# Nanobody substitutions against a DinB-like protein

The target was a DinB-like domain-containing protein from Chloroflexota.

Target sequence: MDKATLIRRIHEERERLLQALEGLSPEEMTDVPVVGEWTVKDILAHLAVWQGRLITALFQLEQGRRPKDLELSPAEVDALNARIYREQKDRPLERVLADLHGTFQQLLRRLERFSDADLTQPGRFPGLAGPLWELIASETYEHDAEHRVDIERWRAARRGSPGG

Starting nanobody, numbered sequentially: QVQLVESGGGLVQAGGSLRLSCAASGSDFRFKIMGWYRQAPGKQRELVAAITDGGSTDYGDFVKGRFTISRGNAKNTVYLQMNSLSVEDTAVYYCAARRFSGLGGEYDYWGQGTQVTVSS

Backbone model:
């Protein structure tokens, strides 16, 4: 996948995610569980933190270093997610939204530093199993889409039957 | 529509080996974590092995080095090599997959399962 297509998908899916939030009150975003015990705010904080970690990983790859996030085991990913939840739980909604926007803008700026060859050639970066665009897709528009679906399912379940 | 399809199960004598395969269909996205779980009659489902998209692994304690999970060359394909099988390994084996959000270790997608039966 070339850079132009990757960036277009990142924008499109972020827009779809934000559209899925339209009409929710601040209380609906902070007080109501969506998936397990996670509220909309918890999901958005989770997305923002992982996007910040991707930015750091991309910087490390530019420097010829191997990002340590690529070495996390399944159990370590779960522990990290639990830690993010605890550390972000008390962050006000407005701050979480600012983090989400700020990390998105910073990610777009970071991506400008990579060529299409950087994104498409496997084996180009140490510690990366496949082409770089796959890591970026997984941690950006695919991650956004996962949680957009969670939010949409939750909203549909609250409306009940059609017409209700 | 995402579907996980297992294969490679069957009947094997104790001490024998089997290789399970799982592939996802209907998905354009890469799963962060894929794994194998098993459930014997009357027991709770338990972790056998899990692997990240970067190749890092976890195993259930009962595995004790006998099983190896690996990713295949095809996107969202995993294998479970099972060696030194015993009667206690008899169970339905399920492929499972999830994204980053794995809330409390929960998996978003499950296969239908493949039976492994170990005869003494």
């Amino acid at each position: 996948m070339d850079k132009a297509t990757l960036i277009r998908r990142i924008h499109e899916e972020r827009e779809r995610l934000l559209q899925a939030l339209e009409g929710l009150s601040p209380e609906e975003m902070t007080d109501v569980p969506v998936v397990g015990e996670w509220t909309v705010k918890d999901i958005l904080a989770h997305l923002a933190v992982w996007q910040g970690r991707l930015i750091t990983a991309l910087f490390q790859l530019e420097q010829g270093r191997r990002p340590k996030d690529l070495e996390l085991s399944p159990a370590e990913v779960d522990a990290l997610n639990a830690r993010i939840y605890r550390e972000q739980k008390d962050r006000p909604l407005e701050r979480v939204l600012a983090d989400l926007h700020g990390t998105f803008q910073q990610l777009l700026r970071r991506l400008e530093r990579f060529s299409d060859a950087d994104l498409t050639q496997p084996g180009r970066f140490p510690g990366l199993a496949g082409p770089l665009w796959e890591l970026i897709a997984s941690e950006t528009y695919e991650h956004d889409a996962e949680h957009r679906v969670d939010i949409e399912r939750w909203r549909a379940a609250r409306r009940g039957s059609p017409g209700g | 529509q995402v579907q996980l399809v297992e294969s490679g199960g069957g009947l094997v004598q104790a001490g024998g080996s089997l290789r399970l395969s799982c592939a996802a269909s209907g998905s354009d996205f890469r799963f962060k974590i894929m794994g194998w779980y098993r459930q014997a009659p009357g027991k709770q489902r338990e972790l056998v092995a899990a692997i990240t998209d970067g190749g890092s692994t976890d195993y259930g304690d009962f595995v004790k080095g006998r099983f190896t999970i690996s990713r295949g060359n095809a996107k969202n394909t995993v294998y479970l090599q099972m060696n030194s099988l015993s009667v206690e390994d008899t169970a339905v084996y399920y492929c499972a997959a999830r994204r980053f959000s794995g809330l409390g270790g929960e998996y978003d997608y499950w296969g239908q399962g493949t039976q492994v039966t170990v005869s003494s």

All structures and binding effects were computed rather than measured, and may be mistaken.

## 1. Phe29Tyr and Gly105Asn

Phe29Tyr with Gly105Asn was predicted to leave affinity about unchanged, so the starting nanobody remained the baseline. In CDR1, Phe29 had rested against target Glu142, whereas tyrosine found no lasting partner. CDR3 position 105 only grazed target Asp78 with either residue.

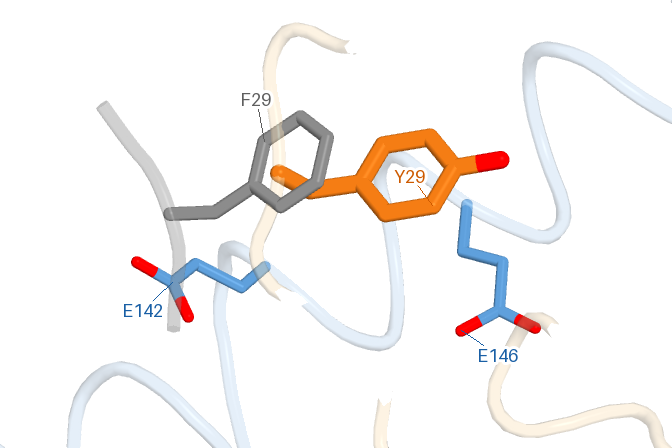
Phe29Tyr near target Glu142 and Glu146, with the old side chain gray, the new one orange and target residues blue. Only one of the repeated predictions is pictured each time, with dashes for its possible hydrogen bonds; the text goes by what most predictions agree on, which may be fewer bonds.

## 2. Ile33Arg

The Ile33Arg mutant was expected to be a much weaker binder. Ile33 in CDR1 had packed against target Pro74 and Val77, and the mutant could not be placed reliably. A long, charged side chain probably suited this small hydrophobic patch poorly.

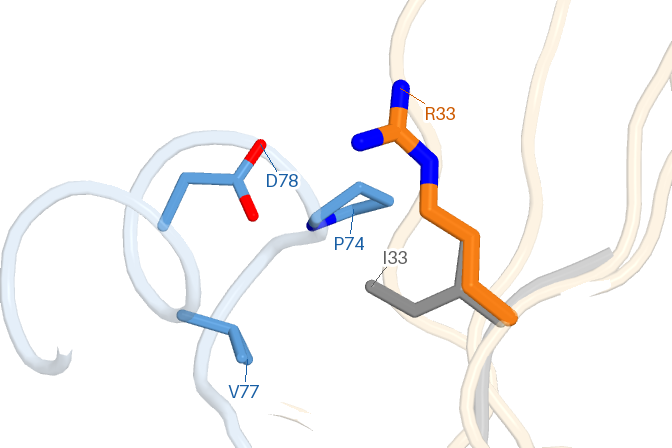
Ile33Arg overlaid on the baseline pose, with target Pro74, Val77 and Asp78.

## 3. Gly54Tyr and Asp108Lys

Together, Gly54Tyr and Asp108Lys had little predicted effect on affinity and were not retained. Tyr54 gave CDR2 a contact with target Leu70 that glycine had lacked, and binder Ser56 gained a hydrogen bond to that leucine's backbone. Lys108 removed a like-charge pairing with target Glu146 but only brushed target Val35, while binder Phe100 lost contact with target Trp50. Gains and losses may have cancelled.

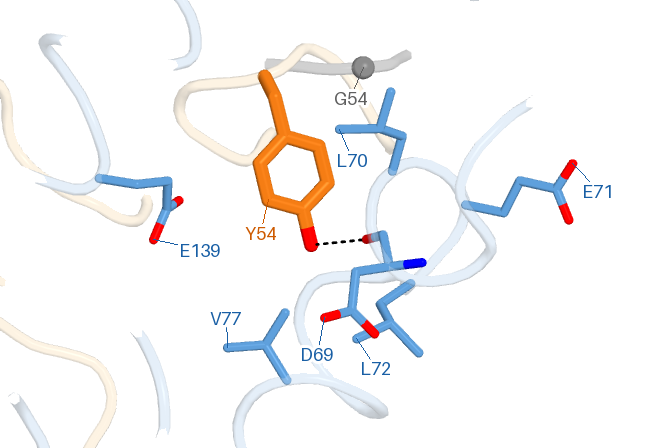
Gly54Tyr with target Leu70, Glu71, Leu72 and Glu139.

## 4. Phe29Asn and Asp58Asn

Combining Phe29Asn with Asp58Asn was predicted to destabilize the complex. Asn29 still met target Glu142, and Asn58 in CDR2 preserved both the packing against target Pro74 and the hydrogen bond to the target's Ala75 backbone. Binder Ser56 even gained a bond to the backbone of target Leu70, so the contacts did not explain the decline.

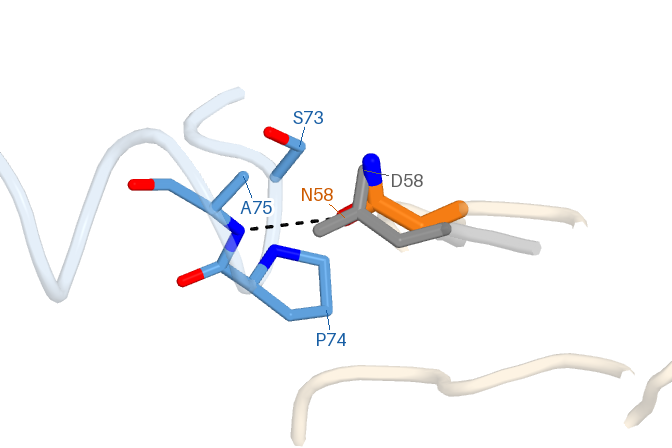
Asp58Asn beside target Ser73, Pro74 and Ala75.

## 5. Phe29Thr, Lys32Trp, Ser101Leu and Gly105Asn

The substitutions Phe29Thr, Lys32Trp, Ser101Leu and Gly105Asn were expected to reduce affinity sharply. In the baseline, Lys32 had lightly touched target Val77 and Glu139, and Ser101 had hydrogen-bonded to target Glu146. The mutant had no dependable binding geometry. Added bulk or lost hydrogen bonding could have contributed, but no single substitution could be blamed.

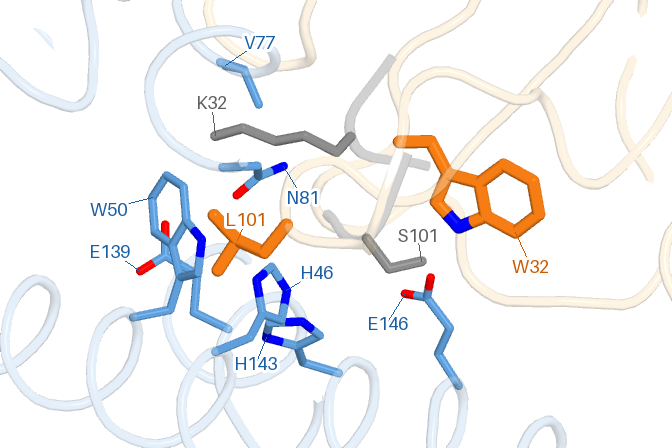
Ser101Leu and Lys32Trp overlaid on the baseline pose, with target Trp50, Val77, Glu139 and Glu146.

## 6. Gly54Tyr

On its own, Gly54Tyr was predicted to stabilize the complex, and this mutant became the baseline. The ring lay against target Leu70 and Leu135, plausibly covering hydrophobic surface that glycine had left exposed. Binder Ser56 again bonded to the Leu70 backbone. Comparison with mutant 3 suggested that Asp108Lys had offset this benefit, despite relieving an apparent charge repulsion.

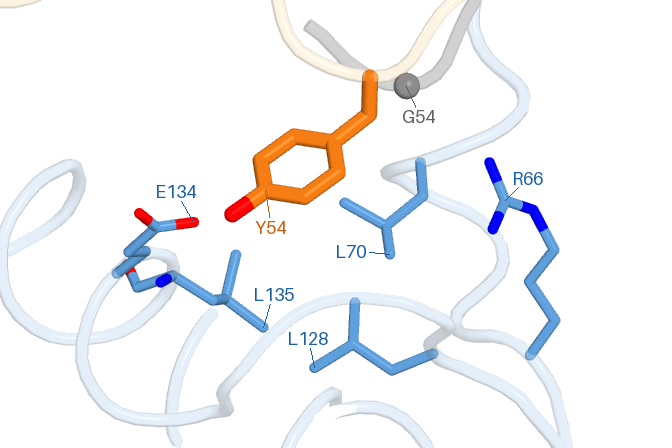
Gly54Tyr among target Arg66, Leu70, Leu128 and Leu135.

## 7. Ala50Val, Thr52Arg, Tyr54Asp and Phe100Tyr

A far weaker binder was expected from Ala50Val, Thr52Arg, Tyr54Asp and Phe100Tyr combined. Binder Ala50 and Thr52 had sat against target Pro74, Tyr54 against the target's leucine pair, and Phe100 against target His46, Trp50, Glu139 and His143. No reliable pose emerged. Crowding at the proline, charge beside the leucines and a hydroxyl at the aromatic site were all possible causes.

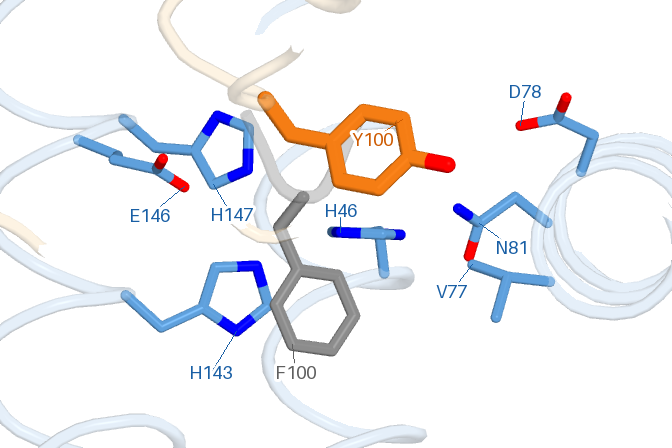
Phe100Tyr overlaid on the baseline pose, with target His46, Asn81, His143 and Glu146.

## 8. Gly102Glu

Gly102Glu in CDR3 was expected to reduce affinity. Glycine had skimmed target Asp78, whereas glutamate lay against target Trp38. Although some contacts formed elsewhere, binder Phe100 lost its backbone hydrogen bond to target Glu146, binder Leu103 left target Val35, and binder Asp53 approached the like-charged target Glu139. The loop may have accommodated the new side chain at its neighbours' expense.

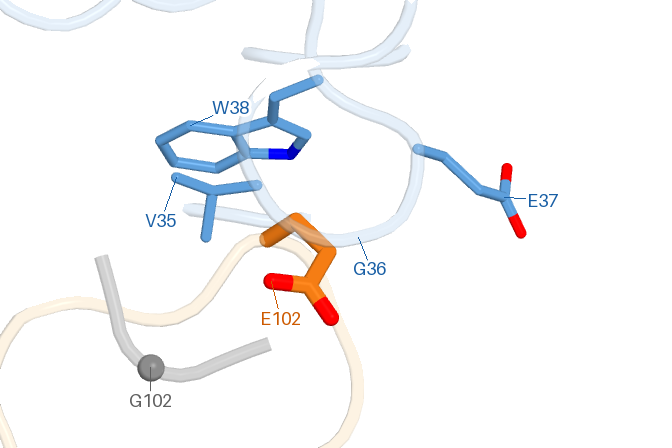
Gly102Glu near target Val35 and Trp38, with the baseline binder overlaid on the mutant pose.

## 9. Arg30Tyr and Asp53Ser

The mutant carrying Arg30Tyr and Asp53Ser was expected to be a weaker binder. Arg30 had made glancing contact with target Glu134 and Glu142, and tyrosine reached only the latter. Ser53 lacked the hydrogen bond from Asp53 to target Ser138, although binder Lys32 gained one there. Either the shorter side chain at 53 or the loss of positive charge near the glutamates could have mattered.

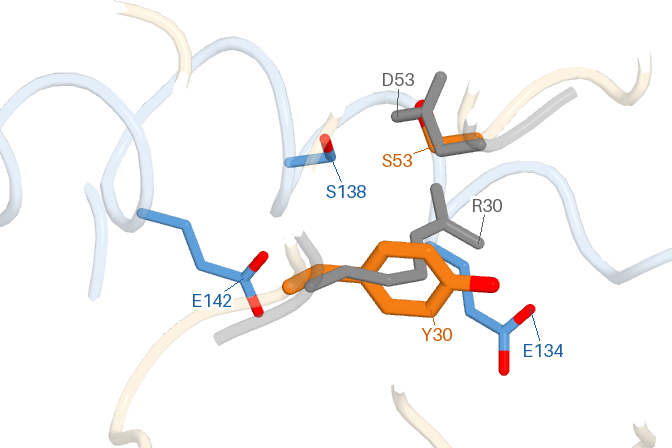
Arg30Tyr and Asp53Ser with target Glu134, Ser138 and Glu142.

## 10. Phe29Asn and Leu103His

Pairing Phe29Asn with Leu103His left predicted stability much the same, and the baseline stood. Asn29 maintained contact with target Glu142. His103 kept the leucine's contact with target Trp38 but gave up target Val35 and Gly36. Tolerance of Asn29 here pointed tentatively to Asp58Asn as the liability in mutant 4, though the backgrounds differed.

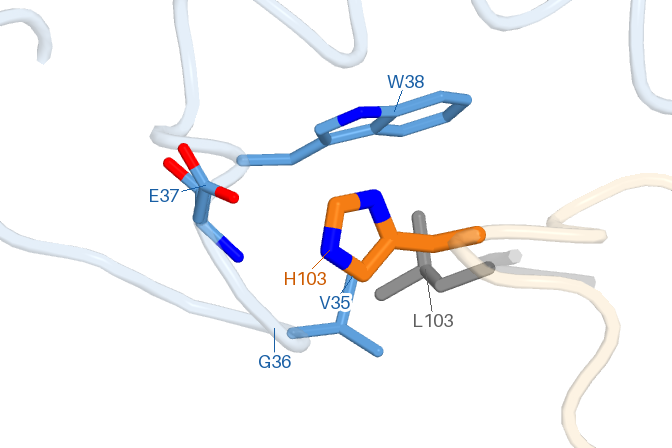
Leu103His beside target Val35, Gly36, Glu37 and Trp38.

## 11. Phe100Leu

Phe100Leu was predicted to destabilize the complex. This CDR3 phenylalanine had nestled among target His46, Trp50, Glu139 and His143, with its backbone hydrogen-bonded to target Asn81 and Glu146. Leucine made only faint contact with target Trp38 and Glu146. Hydrophobicity alone seemed insufficient, perhaps because a broad, flat ring fitted the aromatic surroundings better.

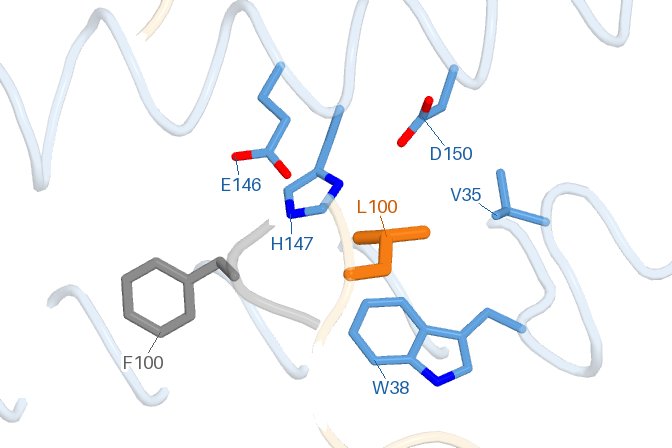
Phe100Leu near target Trp38, Glu146 and His147, with the baseline binder overlaid on the mutant pose.

## 12. Asp53Asn, Ser56Pro, Ser101Leu and Tyr107Phe

Asp53Asn, Ser56Pro, Ser101Leu and Tyr107Phe were jointly expected to enhance affinity, and all entered the baseline. Where Ser101 had packed only against target Trp38, leucine also reached target Ile43, His46 and His147. Pro56 traded hydrogen bonds to the target backbone for packing against target Glu71 and Leu72. Asn53 kept the bond to target Ser138 while shedding a negative charge near an acidic surface, and position 107 still had no steady partner.

Binder Lys32 and Tyr54 also gained bonds to target Ser138. Better burial and less repulsion were plausible explanations, but the contributions were not separable. Leu101 had also appeared in mutant 5, so its context evidently mattered.

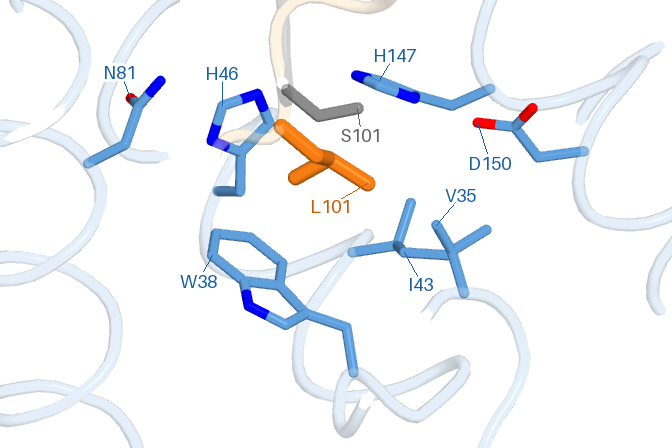
Ser101Leu among target Trp38, Ile43, His46 and His147.

## 13. Gly104Leu

Gly104Leu was predicted to be roughly neutral and was not adopted. Glycine had made no persistent contact, and leucine merely grazed target Asp78, probably burying too little surface to matter.

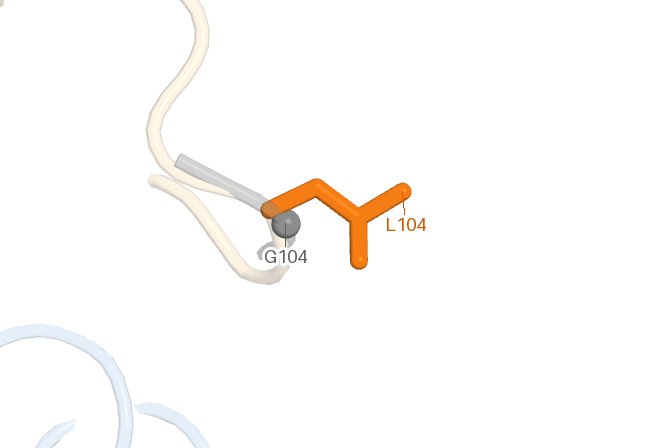
Gly104Leu, with no target residue close enough to be drawn.

## 14. Ile51Tyr and Arg99Tyr

Introducing Ile51Tyr and Arg99Tyr was predicted to destabilize the complex severely. Ile51 had scarcely reached target Pro74, while Arg99 had lain along target Val35, Glu146 and Asp150, forming a salt bridge with the last. The mutant's placement was uncertain. The rings may have been hard to accommodate, particularly at position 51, which usually faces into the nanobody fold.

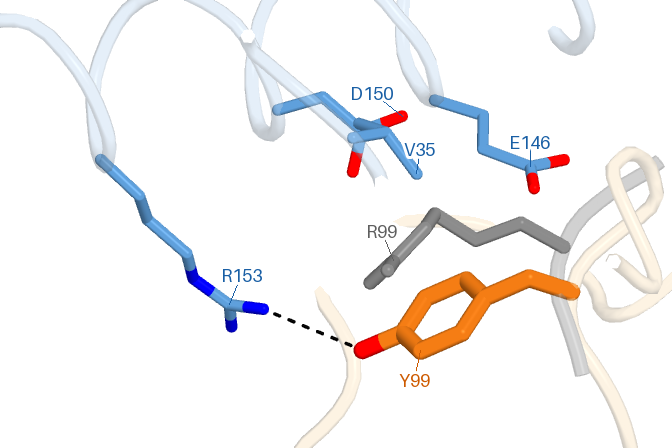
Arg99Tyr with target Val35, Glu146, Asp150 and Arg153.

## 15. Phe29Leu and Arg30Lys

Reduced affinity was expected for Phe29Leu with Arg30Lys. Phe29 had by now been resting on target Glu142, Ala145, Glu146 and Val149, and leucine held none of these. Lys30 formed a salt bridge with target Glu134, replacing arginine's bond to that residue's backbone and its bridge to target Glu142. Binder Phe100 also lost target Trp50. Diminished packing may have contributed, though neither substitution was tested alone.

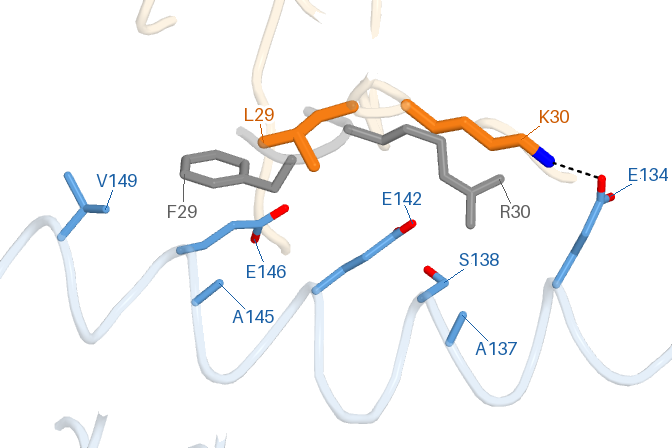
Phe29Leu and Arg30Lys with target Glu134, Glu142, Ala145 and Val149.

## 16. Arg99Pro and Gly104Leu

With Arg99Pro and Gly104Leu, the nanobody was expected to be a stronger binder, and both substitutions were kept. The pose shifted: Pro99 retained contact with target Glu146 but lost the salt bridge to target Asp150, while Leu104 settled against target Val35. Binder Arg30 gained packing against target Trp133 and Glu134 and a salt bridge to the latter, as binder Phe29 left target Ala145 and Glu146. Because Gly104Leu alone had been neutral, proline seemed necessary, perhaps restricting CDR3 to a shape that brought the leucine into use.

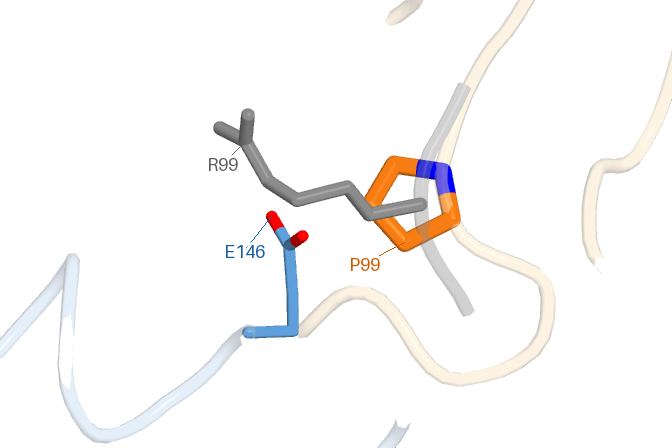
Arg99Pro beside target Glu146, with the baseline binder overlaid on the mutant pose.

## Final design and target preferences

Mutant 16 was the best overall and was expected to be a much stronger binder than the starting nanobody. It carried Asp53Asn, Gly54Tyr, Ser56Pro, Arg99Pro, Ser101Leu, Gly104Leu and Tyr107Phe, and its interface was modelled with confidence.

Final sequence: QVQLVESGGGLVQAGGSLRLSCAASGSDFRFKIMGWYRQAPGKQRELVAAITNYGPTDYGDFVKGRFTISRGNAKNTVYLQMNSLSVEDTAVYYCAARPFLGLLGEFDYWGQGTQVTVSS

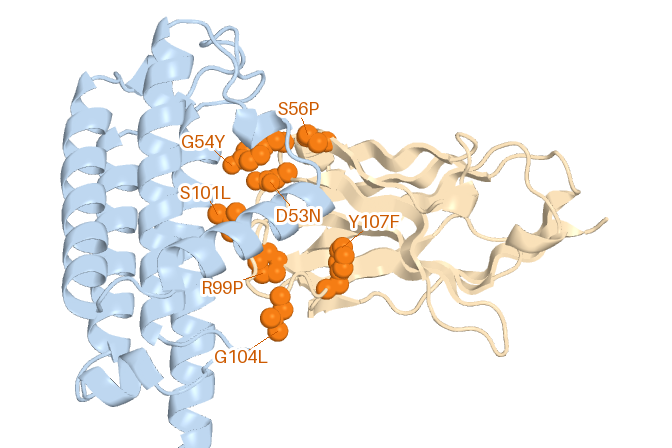
The final complex, with the target pale blue, the binder pale orange and the substituted side chains as orange spheres.

In CDR3, the predictions favored hydrophobic side chains following a proline at 99. Leu101 ended against target Trp50 and His143, with its backbone bonded to target His46 and His147. Leu103 covered target Val35, Trp38 and Ile43, and Leu104 joined it at Val35. Phenylalanine was preferred to leucine at 100, although that comparison preceded its final placement against target Val77.

In CDR2, the clearest single gain came from an aromatic residue at 54 over target Leu70 and Leu135. Compact binder residues Ile33, Ala50 and Thr52 surrounded target Pro74, and binder Pro56 lay against target Glu71 and Leu72. Binder Phe31 covered the target helix from Trp133 to Glu142. Polar anchors completed the interface: binder Arg30 and Arg98 paired with target Glu134 and Asp78, respectively, while binder Asn53 bonded to target Ser138 and binder Asp58 to target Ser73 and Ala75.

The predictions disfavored arginine at 33, glutamate at 102 and combinations that added bulk around target Pro74. Nor did they reward lysine at 108, suggesting that positive charge helped against this acidic site only where it could reach a partner.